Mutations in a minibinder against translation initiation factor IF-1

The target is translation initiation factor IF-1 from Candidatus Shapirobacteria.

Target sequence: MKEAQVKGTVTEVLPDQLFRVKLEDGRVIVCYLAGKLKMHHIRCLAGDTVSLVLSPDGNKGRITYRG

Starting binder sequence: MSERELRREVERMRRELREIVAGGDIEESHRRARSLARRINRLREEEGLPESLIDLHDSFFEEFVSFVLKAERIMAERARRSR

All structures and binding effects described here are predicted by computation, and none has been measured.

1. N41S shortens a residue in binder helix 2 that lies against target Q17 and hydrogen-bonds to target K38 and the backbone of target D16. Computed binding goes down relative to the starting design. Serine forms a hydrogen bond to Q17 but loses the other two partners, so the longer amide of asparagine is probably needed to bridge them.

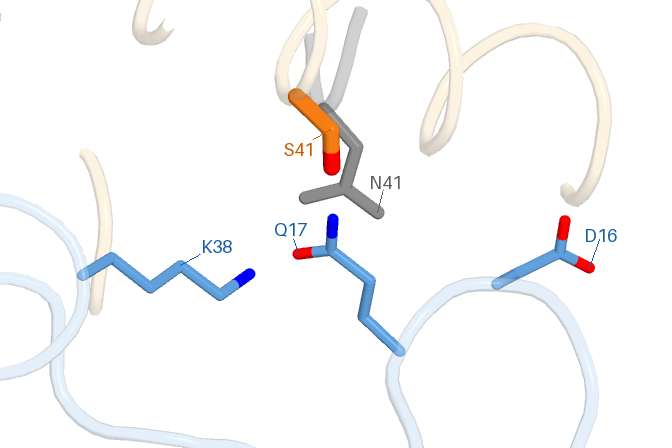
N41S near target D16, Q17 and K38, with the old side chain in gray, the new one in orange and target residues in blue. Each close-up shows one of several predicted models, with close polar atoms joined by dashes; the text goes by what most predictions agree on, which may be fewer bonds.

2. F64V replaces an aromatic ring in binder helix 3 that rests on target L18. The modelled interaction gets much weaker. Valine makes no lasting contact with the target, which suggests that covering this leucine takes a large hydrophobic side chain.

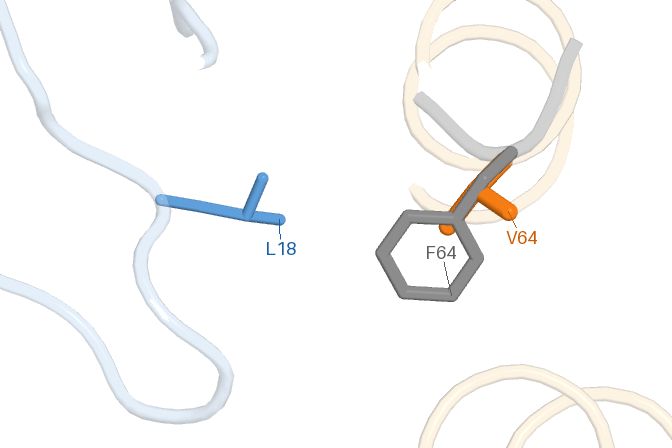
F64V beside target L18.

3. H57L changes a helix 3 histidine that lies against target G35 and K38, hydrogen-bonding to the backbone of the first and to the second. The predicted effect is strongly negative. Leucine holds neither contact, and binder N41 also loses its bond to K38. This site appears to need a polar group that an aliphatic side chain cannot supply.

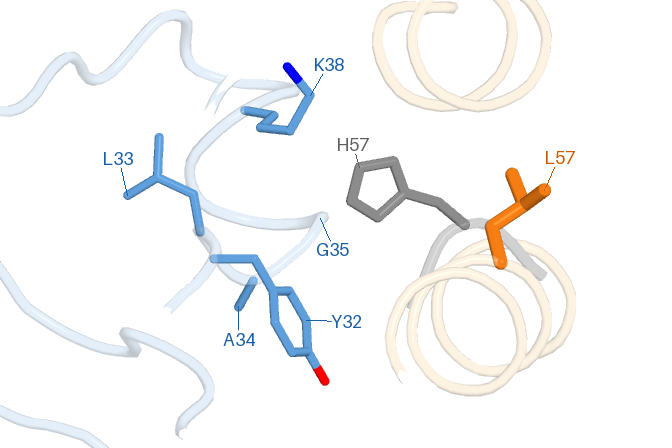
H57L with target Y32, L33, A34, G35 and K38.

4. F61L+E62D alters two neighbors in helix 3 that both contact target Y32, with binder E62 also hydrogen-bonding to it. Computed binding falls. Both new residues still touch Y32, and the aspartate trades the hydrogen bond for a salt bridge with target K60, while binder H57 loses both of its hydrogen bonds. This variant alone cannot show which mutation is responsible.

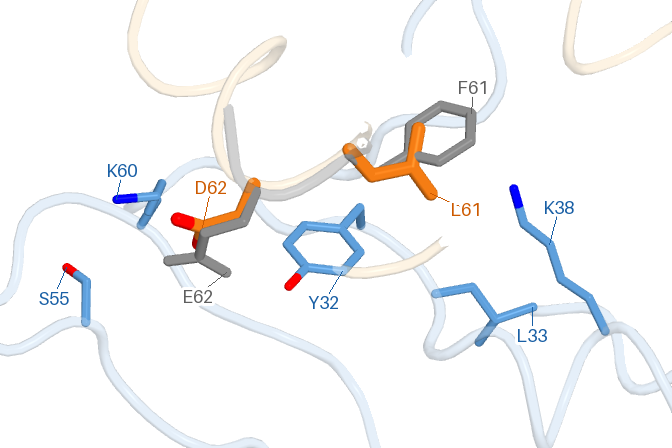
F61L+E62D with target Y32, K38 and K60 among the surrounding residues.

5. P50L falls in the loop between binder helices 2 and 3, where the proline only grazes target M39. The modelled interaction gets weaker. Leucine is just as peripheral, so its own contacts do not explain the result. Binder H57 loses its bond to the backbone of target G35, and proline may help hold the loop in a shape that positions helix 3.

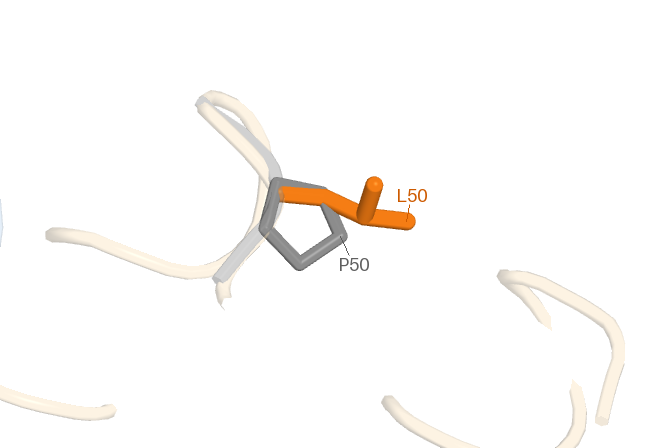
P50L, with no target residue near enough to be drawn.

6. R34I removes a helix 2 arginine that forms a salt bridge with target D16. The predicted effect is negative. Isoleucine hardly reaches D16 and has no charge to offer it, making the lost ion pair the likely cause.

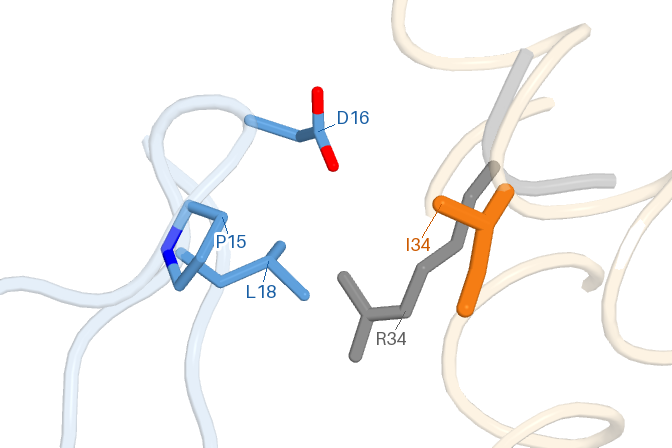
R34I near target P15, D16 and L18.

7. R34D+F64L changes both the arginine paired with target D16 and the ring that covers target L18. Computed binding drops sharply, and the complex cannot be modelled reliably enough to assign new contacts. Aspartate would be expected to repel D16, and leucine offers less surface than phenylalanine, but the two effects cannot be separated.

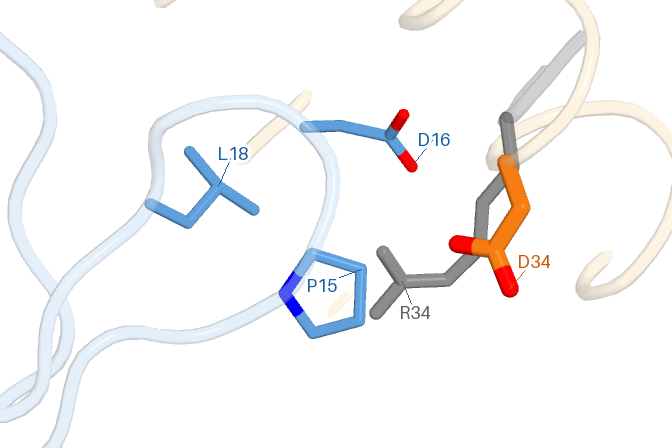
The R34D mutation of this pair, with target P15, D16 and L18.

8. F61R puts a long, charged side chain in place of the phenylalanine that lies against target Y32. The modelled interaction weakens. Arginine keeps contact with Y32 and hydrogen-bonds to the backbone of target D16 and Q17, but binder N41 loses its bonds to target D16 and K38. The new bonds seem to displace existing ones, and an aromatic ring probably suits the tyrosine better.

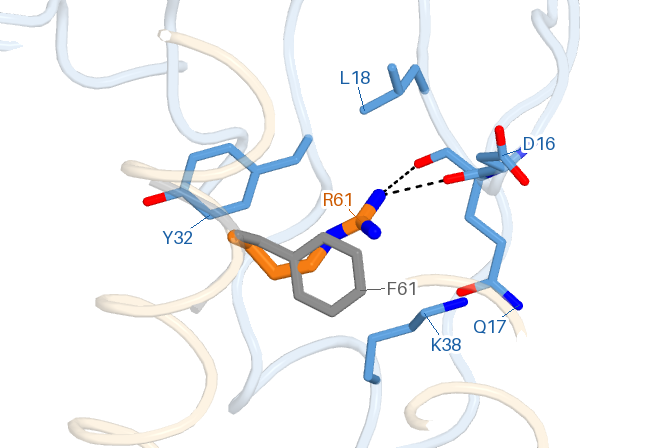
F61R with target D16, Q17, L18, Y32 and K38.

9. E62D, now on its own, shortens the glutamate that touches and hydrogen-bonds to target Y32. Computed binding goes up, and this variant replaces the starting design as the current lead. Aspartate stays against Y32 and forms a salt bridge with target K60, although the hydrogen bond to Y32 is lost, as is that between binder N41 and the target D16 backbone. The shorter side chain probably holds its charge in a better place for the lysine. The result also points to F61L as the costly part of variant 4.

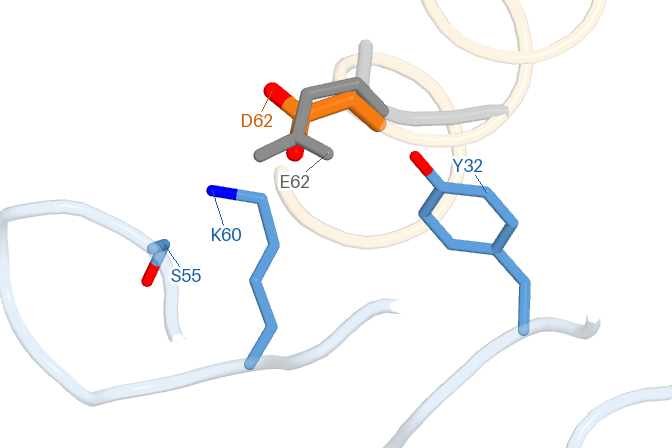
E62D with target Y32, S55 and K60.

10. I54S+S66D changes two helix 3 residues of the current lead: the isoleucine sits against target G35, K36 and M39, and the serine hydrogen-bonds to target K60. The predicted effect is negative. Binder D66 forms a salt bridge with K60, but binder S54 only brushes the three residues that isoleucine covered. Lost hydrophobic contact plausibly outweighs the added ion pair, though neither mutation is tested alone.

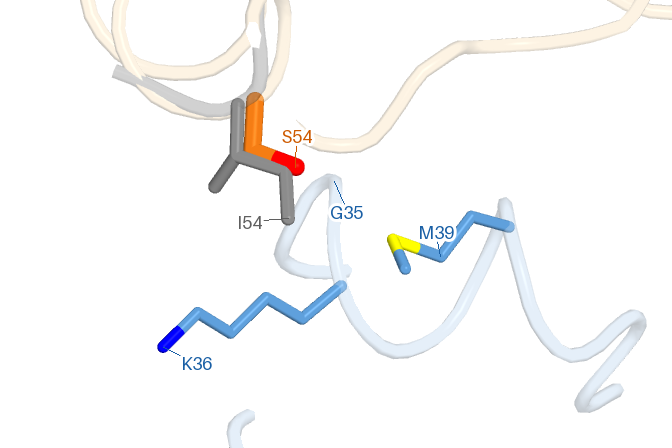
The I54S mutation of this pair, with target G35, K36 and M39.

11. H57L+S66E replaces the histidine bonded to target G35 and K38, along with the serine bonded to target K60. The modelled interaction becomes far weaker. Leucine again fails to engage the target. Binder E66 pairs with K60 but also comes close to the like charge of target D57. Since H57L alone causes a large predicted loss in variant 3, it probably accounts for much of this one.

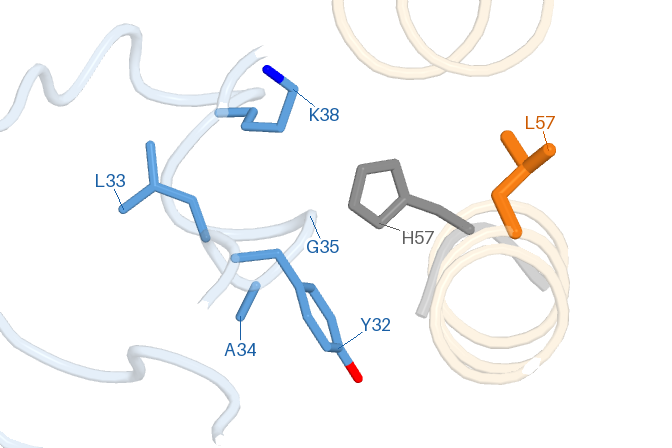
The H57L mutation of this pair, with target Y32, L33, A34, G35 and K38.

12. E27P introduces proline into helix 2 at a position with no persistent target contact. Computed binding is essentially unchanged, and the mutation is not kept. Proline also stays clear of the target. It often disrupts helices, but is perhaps tolerated here because the position is near the start of one.

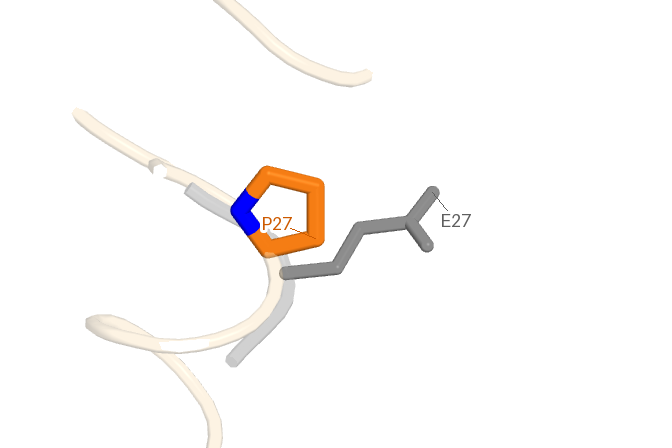
E27P, with no target residue within drawing range.

13. E45M+F64E replaces a helix 2 glutamate that hydrogen-bonds to target Q17 and the phenylalanine on target L18. Computed binding goes down steeply. Methionine makes only a glancing contact with Q17, the new glutamate leaves L18 uncovered, and neighboring binder V65 slips away from target L18 and V30. Both mutations may contribute, but the pattern agrees with variant 2 in suggesting that position 64 needs hydrophobic bulk.

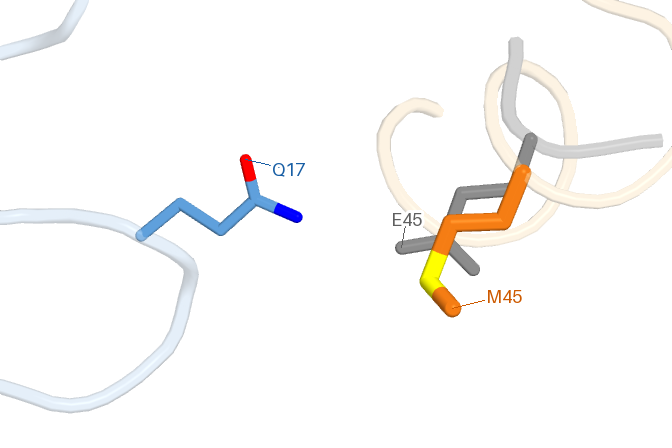
The E45M mutation of this pair, beside target Q17.

14. F61M exchanges the ring against target Y32 for a flexible hydrophobic chain. The modelled interaction gets weaker. Methionine still touches Y32, but binder D58 no longer rests on that tyrosine, and binder H57 loses its bond to the target G35 backbone. Leucine, arginine and methionine all reach Y32 and all fare worse, which suggests that the flat, rigid shape of phenylalanine matters.

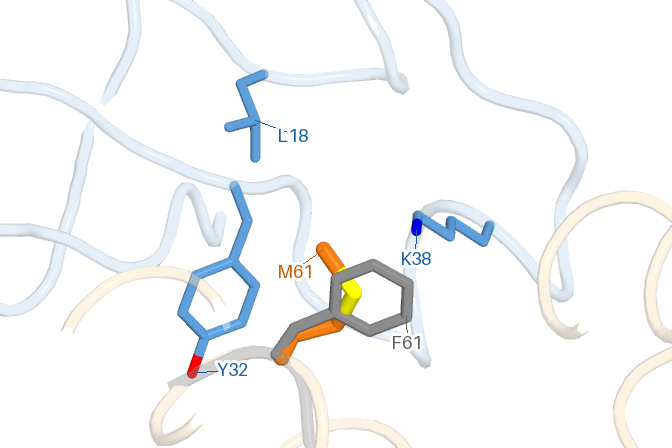
F61M with target L18, Y32 and K38.

15. R44I+E45D changes two helix 2 residues that each hydrogen-bond to target Q17; the arginine also lies against target K38, bringing two positive charges together. The predicted effect is positive, and both mutations join E62D in the current lead. Isoleucine makes no sustained target contact, while aspartate keeps the bond to Q17. Binder N41 regains its bond to the target D16 backbone, and binder E51 now meets target M39. Relief of the repulsion with K38 is a plausible reason, though neither mutation can be credited separately.

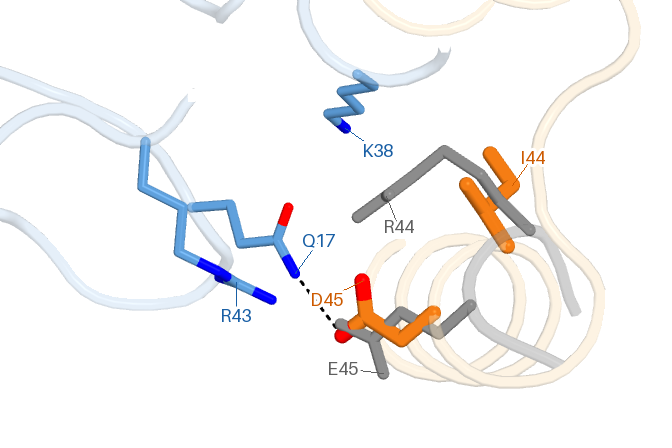
R44I+E45D with target Q17, K38 and R43.

16. F61M+L69N replaces the phenylalanine against target Y32 and a helix 3 leucine that rests on target V30. Computed binding declines. Methionine keeps the Y32 contact, and asparagine gives up V30 for a hydrogen bond to the backbone of target N59. Binder H57 again loses its bond to target G35. F61M is already unfavorable alone, so the effect of L69N remains uncertain.

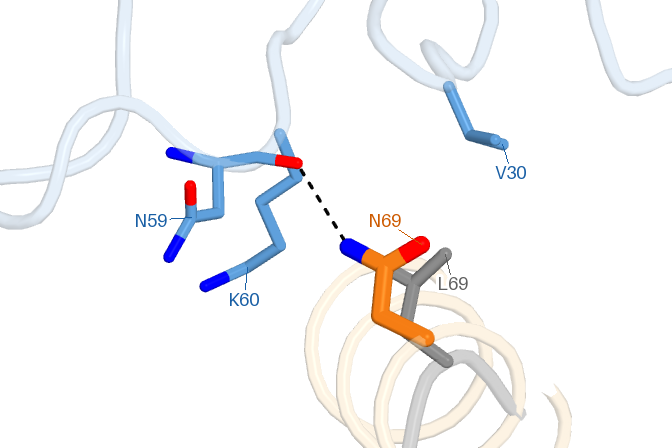
The L69N mutation of this pair, with target V30, N59 and K60.

17. I44V trims the isoleucine introduced in variant 15, which has no regular partner on the target. The predicted effect is neutral, and the current lead keeps isoleucine. Valine touches target K38 without evident benefit. The similar results for two uncharged residues fit the idea that avoiding a positive charge here matters more than the exact packing.

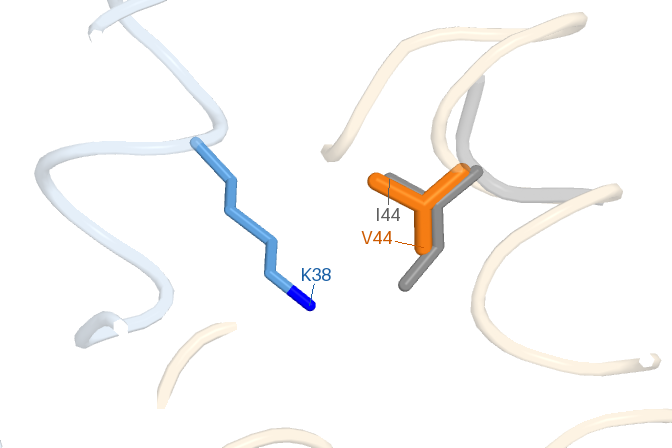
I44V beside target K38.

18. V65K places a charge in helix 3 where valine nestles among target L18, V30, Y32 and K60. The modelled interaction gets much weaker. Lysine leaves L18 and V30 and extends along target C31, Y32, K60 and G61, while binder D62 and S66 lose their salt bridge and hydrogen bond to K60. It probably both deprives a hydrophobic patch of its partner and repels the target lysine.

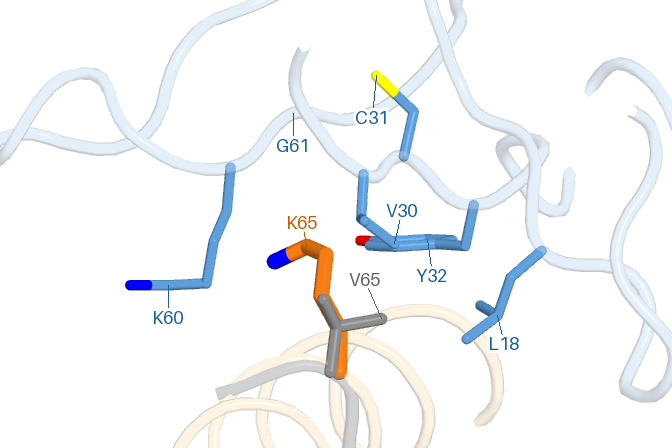
V65K with target L18, V30, C31, Y32, K60 and G61.

19. D58W+D62E changes two helix 3 aspartates. Binder D58 lies against target Y32 and R62 and hydrogen-bonds to Y32 through its own backbone and to the backbone of target G35; binder D62 touches Y32 and pairs with target K60. The predicted effect is strongly negative, and no dependable bound arrangement emerges. D62E reverses variant 9, but the starting design accommodates that glutamate, so crowding by the bulky tryptophan is the likelier, though unconfirmed, main cause.

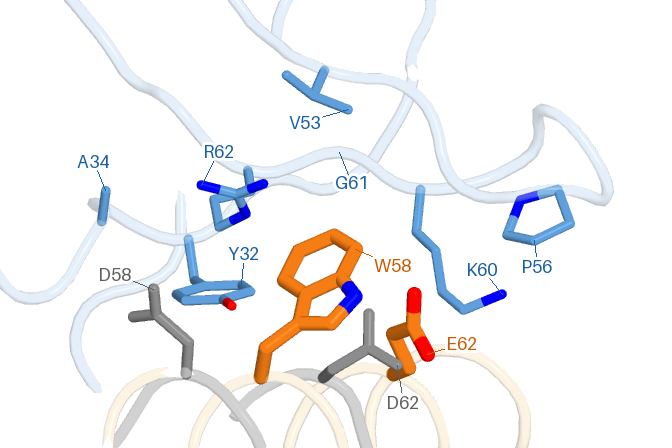
D58W+D62E with target Y32, A34, K60 and R62 among the surrounding residues.

The best design overall is variant 15, which carries R44I+E45D+E62D. Its computed binding is far stronger than that of the starting design, and its interface is predicted with confidence.

Final binder sequence: MSERELRREVERMRRELREIVAGGDIEESHRRARSLARRINRLIDEEGLPESLIDLHDSFFDEFVSFVLKAERIMAERARRSR

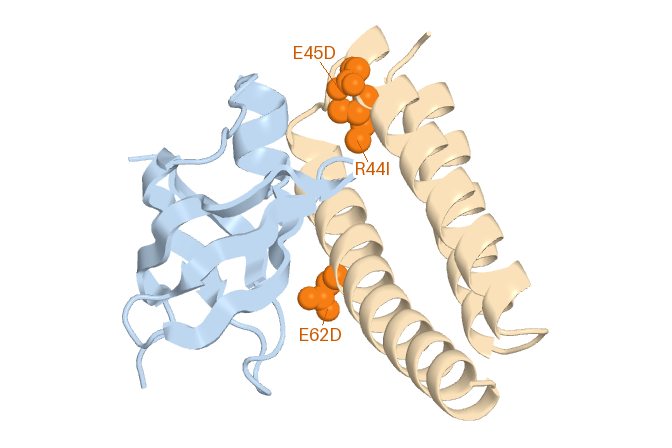
The final complex, with the target in pale blue, the binder in pale orange and the side chains that differ from the start as orange spheres.

The predictions favor a binder whose helix 3 covers the target's L18, V30 and Y32 with closely fitted nonpolar side chains: phenylalanine at binder positions 61 and 64, and valine at 65. Binder I54, against target G35, K36 and M39, and binder L69, against target V30, extend this surface, although they are changed only in pairs and the evidence for them is less direct.

Around that core, the predictions favor specific polar partners. Binder H57 bonds to target G35 and K38, binder N41 bridges target D16 and K38, and binder R34 and R38 offer positive charge to target D16. Short acidic side chains suit binder position 62, facing target K60, and appear to suit 45, facing target Q17, and 58, beside target Y32. Position 44 seems best left uncharged next to target K38, and proline is preferred to leucine at loop position 50.

The changes to avoid, on these predictions, are shrinking or charging the hydrophobic core, removing the hydrogen-bonding groups at binder positions 41 and 57, losing the positive charge at 34, and probably adding bulk at 58. New hydrogen bonds or salt bridges are not expected to help when they come at the cost of these contacts.